# Mutations in a minibinder against an acyl-CoA dehydrogenase/oxidase C-terminal domain-containing protein

Target, from Actinomycetes: MGLHAIPTTSAFWDDAPLATDRLIGAEGQGLQIAFSALDSGRLGVAACATGLAQAALDAATAYPHERTTFGRRIIDHQGLGFLLADMAAAVDSARATYVDAARRRDHGRPYTRQASVAKLTATDAAMKVTTDAVQVFGGYGYTRDFPVERYMREAKIMQIFEGTNQIQRLIISRQLAH

Starting binder: QLTEKHFAFMAAISQDLAKVEYQLFERAENGDDDPKEIRRLIRREAKKIVKKHGGDPELVKLVTAQFRSAAEALFRDQ

Predicted starting complex, target first:
């Protein structure tokens, strides 16, 4: 834990700590990131959920099997492209939100609302993006090598950990009333 | 370390988690914010949940941590 407290917050939160890859040895980093997030509170869960969503997007982008589709199925390419774009937008928005909350914390500014917003949005994004990844792979006959069910379970658990997303909404509401 | 059993357990208790979190919110709204009483409430409810669901006693620490995060956000930050 302490050795993974990186001096630069964006490097720690954005680029998935390389130390966690060594513990699991698997391509899916979501489980290791989830363990690390429990030690870092709401912002740690936000970073973990964003990383899980990024992993699902990367996996969904790495399988361009539809390029072998005969007849130039532009409709199929456009539909896939729009789904991937929506996934990327969710990931990028979640990352920007938790990085801002982490920056506020690091500068000693109040950040209670921002931390709850970041946790809420990142874990909802992770659930959406992992679900959308299933649709991408459903078009190919779902492969055993992509652990989408595990990713979806991990996304769901992050909606529960460090306060359920219900309490995040209550915390935000209380902050807005003041 | 967290395992698949821990994830399954946390998912199974999510309704009980939400109920206790709502109690913490109500206490915050009512100004009932004595730190010692909040810590006692959290530990007691965590133990009840783990026992109710047949969980390993070691899980009390995990559940307690969930309520501690919510309490910190409700009672300490302005």

Every structure and every change in binding described here was predicted, not measured.

## S14E

According to the prediction, the S14E candidate bound the target better than the starting binder. Ser14, in binder helix 1, had rested against the target's Ile160. Glutamate kept that contact and added a salt bridge to the target's Lys156, probably because its longer side chain could carry a negative charge out to the lysine. The pose shifted, and binder Ser69 lost its packing against target Glu162. This candidate became the working design.

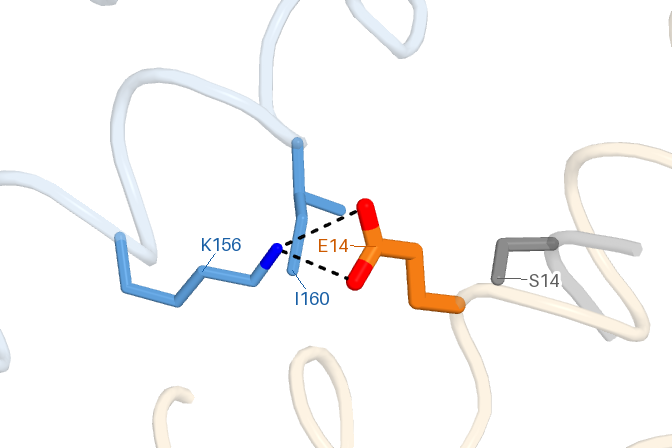
S14E beside target Lys156 and Ile160, with the old side chain in gray, the new one in orange and target residues in blue. Only one of the repeated predictions is pictured each time, with dashes for its possible hydrogen bonds; a bond that most other predictions lack is treated as absent in the text.

## E21D

E21D was expected to weaken binding. Glu21, in helix 1, had hydrogen-bonded to both the side chain and backbone of target Thr164, while lying against that residue and Ile167. In a shifted pose, aspartate kept the side-chain bond and the Ile167 contact but lost the rest. The charge was unchanged, so the likely problem was reach: aspartate is one methylene shorter. Glu21 was retained.

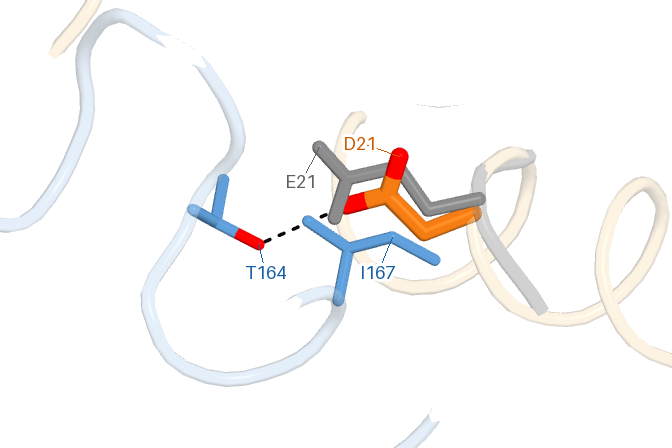
E21D near target Thr164 and Ile167, with the old binder overlaid on the new pose.

## E21Y

With E21Y, the modelled binder bound the target far less avidly. No reliable pose emerged, so the tyrosine's contacts could not be read. A bulky, neutral ring plausibly could not reproduce the fit of glutamate against the target's Thr164 loop. The mutation was discarded.

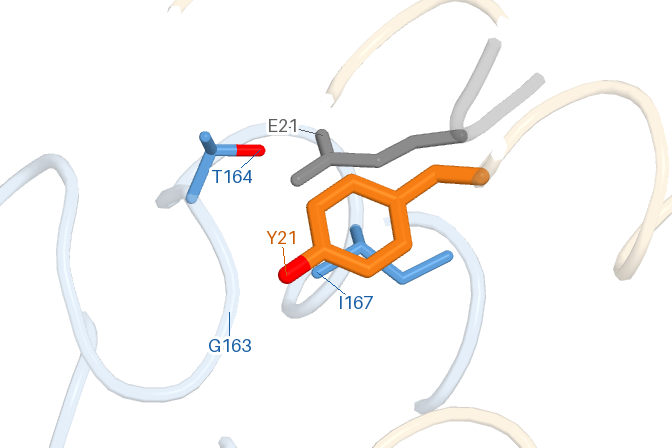
E21Y with target Gly163, Thr164 and Ile167.

## E72W

Introduced into the working design, E72W was an essentially neutral change for predicted binding. Glu72, in helix 3, had no stable partner on the target. Tryptophan reached the target's Leu38 as the pose shifted, but this new hydrophobic contact brought no clear gain, and it was not kept.

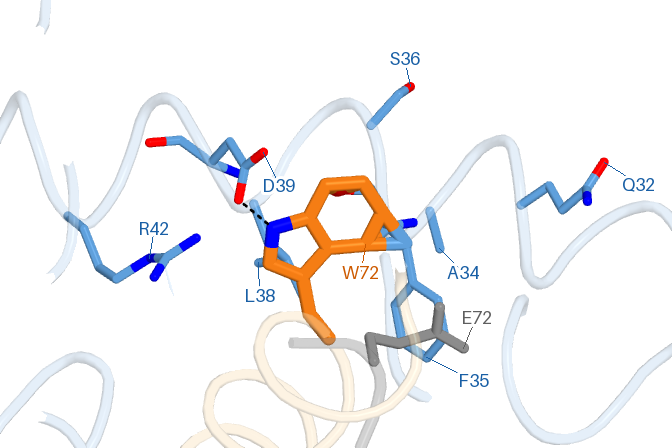
E72W and nearby target residues, including Phe35, Leu38, Asp39 and Arg42.

## M10H

The M10H candidate was predicted to bind worse than the working design. Met10, in helix 1, had lain against target Phe161, whereas histidine met Ile157 instead. The pose moved: binder Leu2 and Phe7 also lost Phe161, and binder Gln66 gained contact with target Gly163 but lost its hydrogen bond to the Glu162 backbone. Flexible, nonpolar methionine probably suited this hydrophobic patch better than a polar ring, and it stayed.

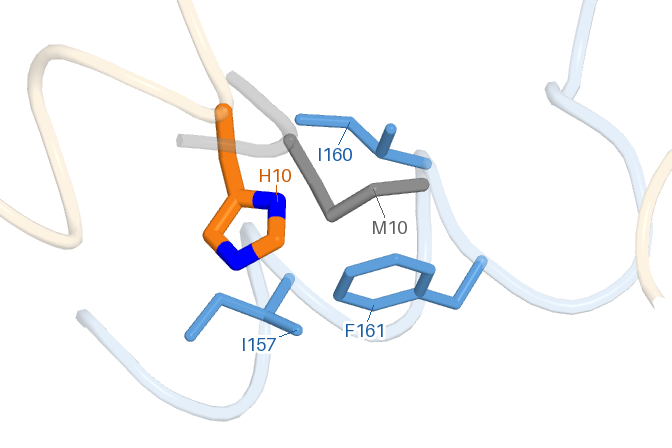
M10H near target Ile157, Ile160 and Phe161, with the old binder overlaid on the new pose.

## F7M and R76I

Together, F7M and R76I were expected to improve binding. In helix 1, Phe7 had touched target Ile157 and Phe161, and methionine kept only Ile157. In helix 3, Arg76 had lacked a lasting contact, while isoleucine settled against target Thr9 and Phe12.

In the shifted pose, binder Pro35 and Ile38 also reached Phe12, and binder Glu21 met target Gly163, although binder Ser69 lost its hydrogen bond to target Glu162. The extra nonpolar packing may have helped, but neither mutation could be credited alone. Both entered the working design.

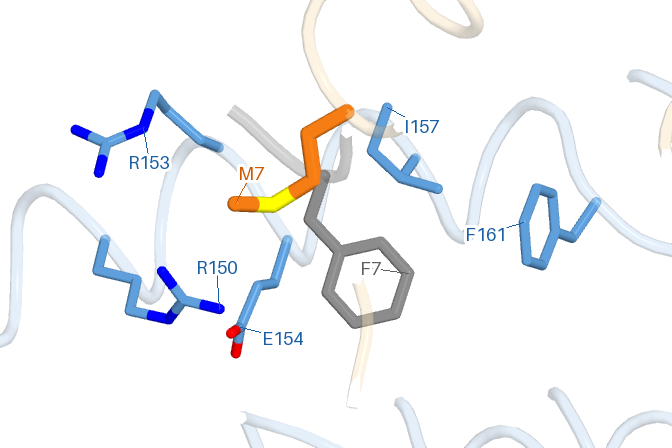
F7M with target Arg150, Arg153, Glu154, Ile157 and Phe161.

## E4L and E58K

With E4L and E58K, the binder was predicted to hold the target less avidly. Neither position 4, in helix 1, nor position 58, in helix 3, had a stable target contact before or after, so direct contacts did not explain the result. As the pose changed, binder Ser69 regained its bond to target Glu162, but binder Glu21 left Gly163, and binder Ile38 and Arg39 lost their contacts with target Phe12. The pair was set aside.

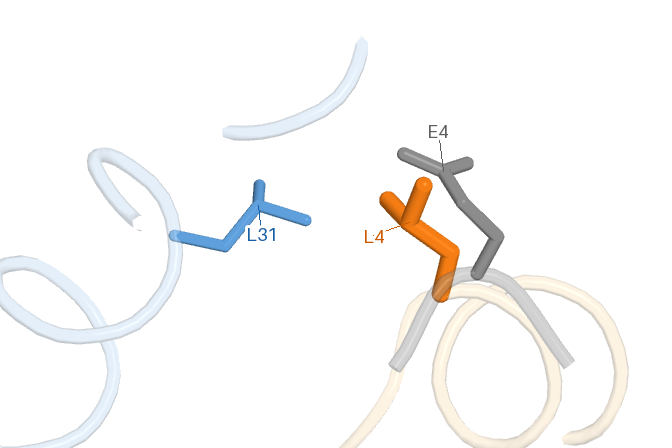
E4L and target Leu31, with the old binder overlaid on the new pose.

## Q78R

Q78R was a roughly neutral change for computed binding. Gln78, at the binder's C-terminus, had only grazed target Arg174, and arginine merely brushed Arg174 and Gln175. The pose shifted and binder Ile38 lost target Phe12. The terminal residue seemed too loosely engaged to matter much, and Gln78 remained.

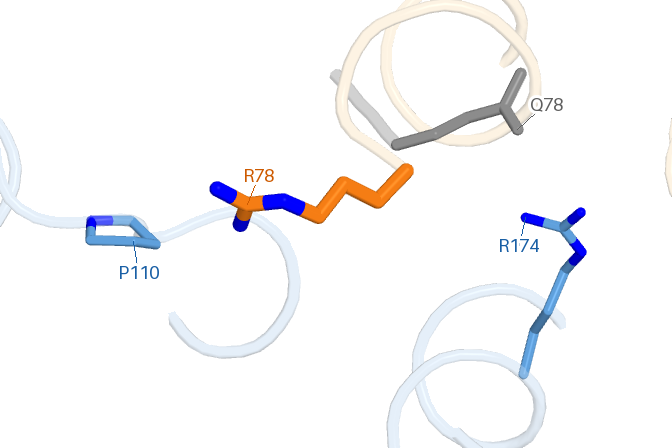
Q78R with target Pro110 and Arg174.

## A28S, A70V, E72A and A73Q

According to the prediction, the candidate carrying A28S, A70V, E72A and A73Q bound better than the working design. In helix 1, Ala28 had hydrogen-bonded to target Arg174 through its backbone, and serine, which offers a hydroxyl, also bonded to that arginine. In helix 3, Val70 kept alanine's contact with target Ile167 using a larger nonpolar side chain. Ala72 gave up the hydrogen bond and packing that Glu72 had by then formed with target Thr9.

Ala73 had touched only target Ile171. Glutamine kept that contact, lay against Arg42, and hydrogen-bonded to Gln168 and the Glu162 backbone. Its length and amide tip appeared to suit this mixed polar and nonpolar site, although its contribution was not isolated.

The pose shifted, and binder Pro35, Ile38 and Arg39 let go of target Phe12. Meanwhile binder Phe25 reached target Ile167, and binder Gln66 and Ser69 gained hydrogen bonds to the target's Ile160 backbone and Glu162, respectively. All four mutations were carried forward.

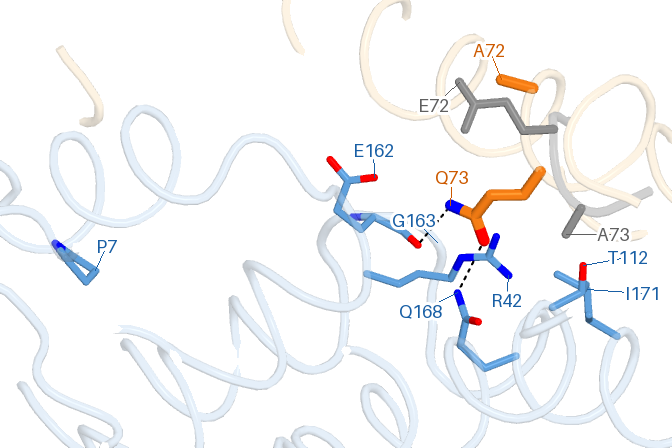
A73Q and E72A with nearby target residues, including Arg42, Glu162, Gln168 and Ile171.

## E4R

E4R was expected to leave binding about as it was. In the working design, Glu4 of helix 1 formed a salt bridge with target Arg153, and arginine instead placed a like charge beside it. Tolerance of this reversal suggested that the bridge contributed little, as is common for ion pairs exposed to water. Glu4 was kept.

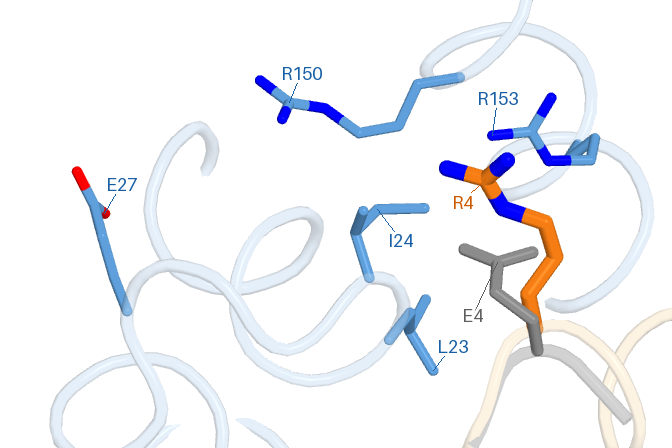
E4R with nearby target residues, including Glu27, Arg150 and Arg153.

## A11W, E21H, F25Y and Q66K

With A11W, E21H, F25Y and Q66K, the modelled binder bound far less avidly, and no dependable pose was found. In helix 1, Ala11 had skimmed target Ile157 and Ile160, Glu21 had bonded to Thr164, and Phe25 had covered Ile167, Leu170 and Arg174. In helix 3, Gln66 had bonded to the target backbone at Ile160 and Glu162.

Losing Glu21 fitted the earlier setbacks at that position, but tryptophan's bulk, tyrosine's hydroxyl or lysine's charge could also have contributed. None of these mutations was kept.

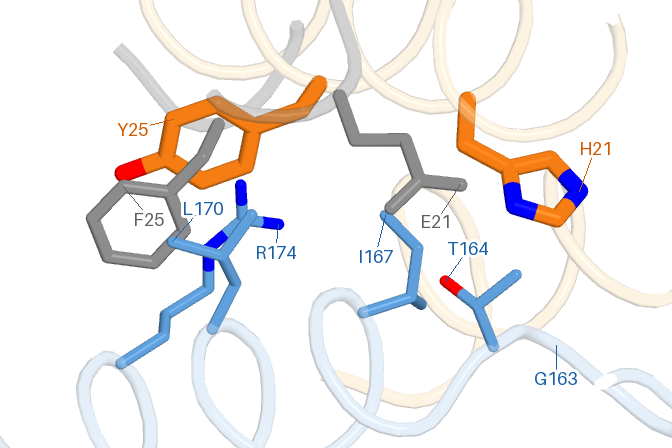
E21H and F25Y with target Gly163, Thr164, Ile167, Leu170 and Arg174.

## Q1N, L2F, Y22T and E29Q

Introduced together, Q1N, L2F, Y22T and E29Q made little difference to predicted binding, though the pose moved. In the N-terminal loop, position 1 stayed free of the target, while Phe2 reached target Leu23 and Phe161 where leucine had only grazed Gly28. In helix 1, Thr22 largely lost tyrosine's contact with target Leu170, and Gln29 replaced glutamate's salt bridge and packing at target Arg174 with a hydrogen bond. Gains and losses may have cancelled, or each may have been small. The working design was unchanged.

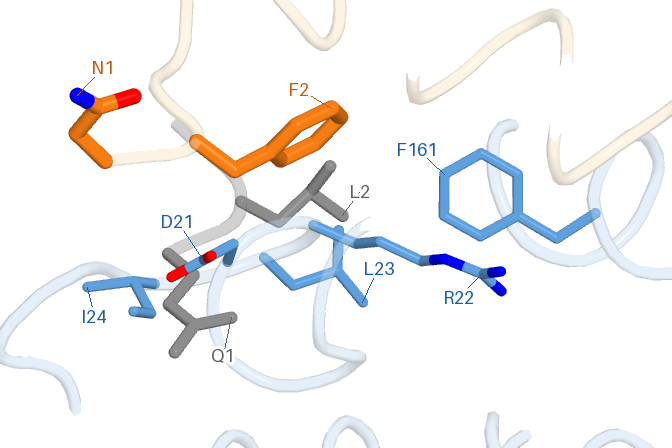
L2F and Q1N near target residues including Leu23, Ile24 and Phe161, with the old binder overlaid on the new pose.

## V70Q and D77S

The candidate with V70Q and D77S was predicted to bind far worse than the working design. Val70, in helix 3, had rested on target Ile167, whereas glutamine met Gly163 instead. Asp77, in the C-terminal loop, had formed a salt bridge with target Arg42, and serine found no steady partner. The pose shifted and binder Gln73 lost its bond to target Gln168. Losing either the hydrophobic contact or the charge pair could have been responsible. Both mutations were rejected.

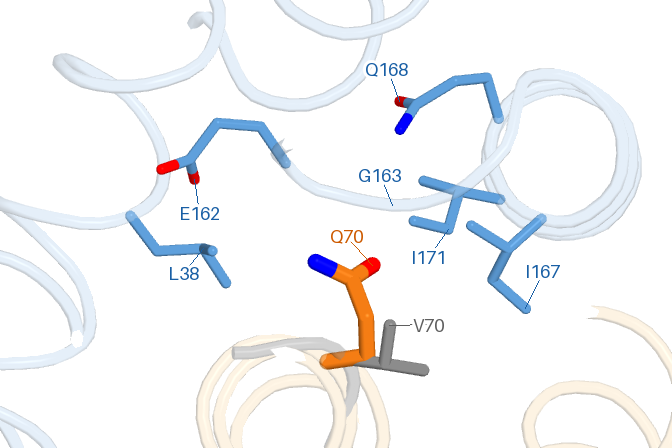
V70Q near target residues including Gly163, Ile167 and Gln168, with the old binder overlaid on the new pose.

## L2F, E29Y, V70P and L74I

L2F, E29Y, V70P and L74I were expected to weaken binding greatly. Near the N-terminus, Phe2 made no lasting contact this time, and in helix 1, Tyr29 only brushed target Arg174, without glutamate's salt bridge. In helix 3, Pro70 lost target Ile167, while Ile74 lost leucine's contact with Ile171 and just grazed Arg42.

In the altered pose, binder Met7 reached target Leu31, but binder Ser28 lost its bond to Arg174, and binder Gln66 and Ser69 lost theirs to Glu162. Proline lacks the backbone NH needed for helical hydrogen bonding and may have distorted helix 3, though it was not tested alone. The set was discarded.

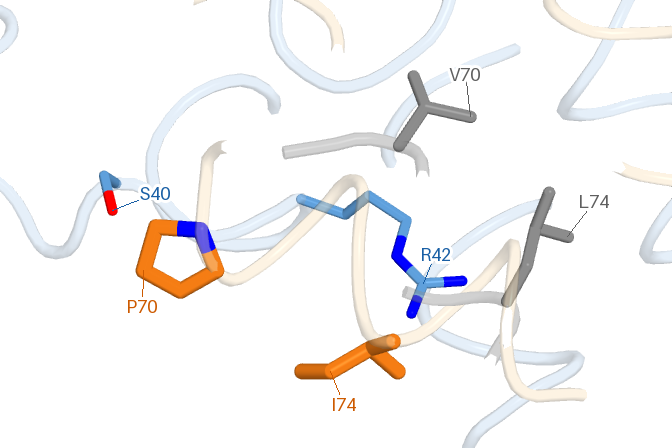
L74I and V70P with target Ser40 and Arg42, with the old binder overlaid on the new pose.

## E4H and A18S

With E4H and A18S, both in helix 1, the modelled binder bound much as before. His4 gave up the salt bridge to target Arg153 and only skimmed that residue and Glu27, again suggesting that the bridge was dispensable. Ser18, like alanine, made glancing contact with target Thr164 and Gln166. Neither mutation was adopted.

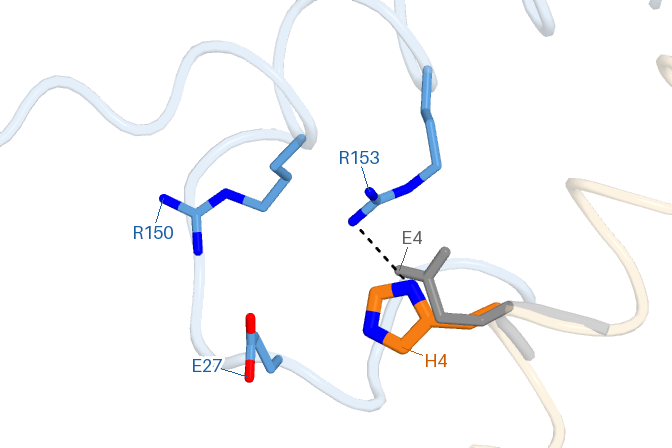
E4H with target Glu27, Arg150 and Arg153.

## I76G

I76G was an approximately neutral change for predicted binding. By this stage Ile76, in helix 3, no longer had a stable target contact, and glycine had none either. Elsewhere, binder Met7 gained contact with target Leu31. Whatever isoleucine had offered in the earlier pose, it seemed unnecessary in this one, but it stayed in the working design.

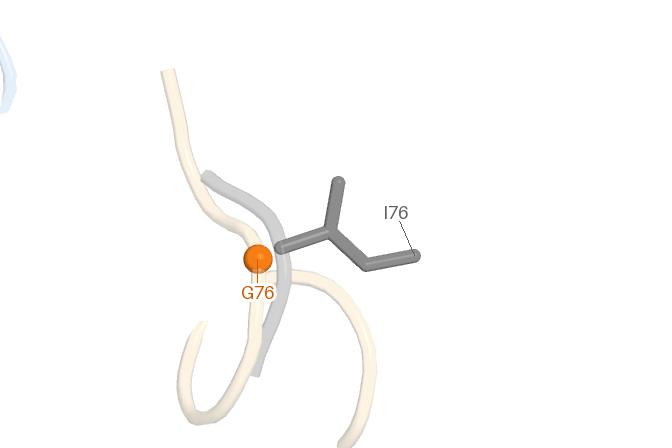
I76G, with no target residue close enough to be drawn.

## H53N and Q66N

According to the prediction, the candidate with H53N and Q66N bound about as well as the working design. Position 53, in helix 2, had no steady target contact either way. In helix 3, Asn66 kept glutamine's hydrogen bond to the target's Glu162 backbone, lost the one to Ile160, and rested against Phe161. Binder Gln15 also gained a bond to target Gln166. The shorter amide appeared adequate, but the pair was not carried forward.

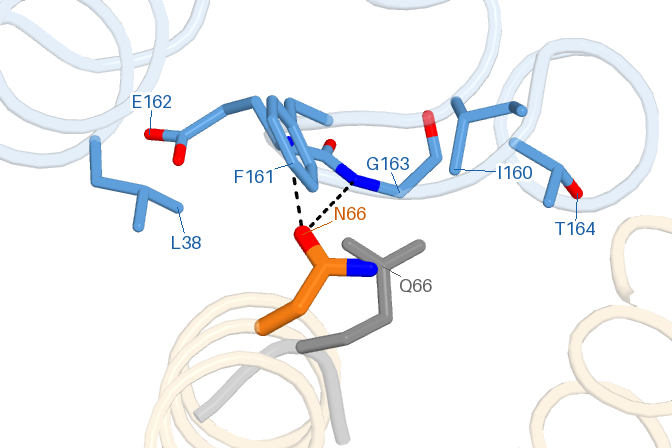
Q66N with nearby target residues, including Ile160, Phe161 and Glu162.

## The resulting design

The best design combined F7M, S14E, A28S, A70V, E72A, A73Q and R76I. It had a confidently modelled interface and was predicted to bind far better than the starting binder.

Final sequence: QLTEKHMAFMAAIEQDLAKVEYQLFERSENGDDDPKEIRRLIRREAKKIVKKHGGDPELVKLVTAQFRSVAAQLFIDQ

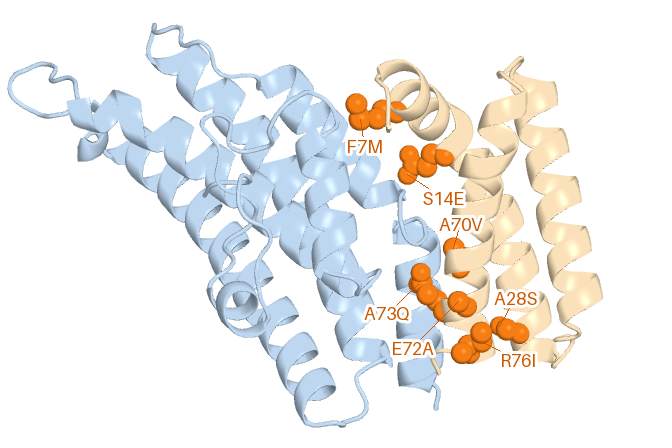
The final complex, with the target in pale blue, the binder in pale orange and side chains that differ from the start as orange spheres.

## What this target wants from a binder

The predictions favored a binder whose helices 1 and 3 engaged the target from Lys156 to Arg174. The clearest evidence came from single mutations in helix 1: glutamate at position 14 to pair with target Lys156, glutamate at 21 to reach the Thr164 backbone and side chain, and nonpolar methionine at 10 against Phe161.

Other preferences rested on grouped mutations and were less certain. Nonpolar binder residues Met7, Phe25, Val70 and Leu74 covered target Ile157, Ile167, Leu170 and Ile171. An amide at binder position 66, along with Ser69 and Gln73, supplied hydrogen bonds around target Glu162, with Gln73 also reaching Gln168. Binder Ser28 and Glu29 engaged target Arg174, and binder Asp77 paired with target Arg42.

The predictions disfavored shortening Glu21 or replacing it with a ring, putting histidine at position 10, and combinations that placed glutamine or proline at 70 while removing nearby contacts. Changes at binder positions 4, 72, 76 and 78, made singly, had little predicted effect, even when they added a hydrophobic contact or removed a salt bridge.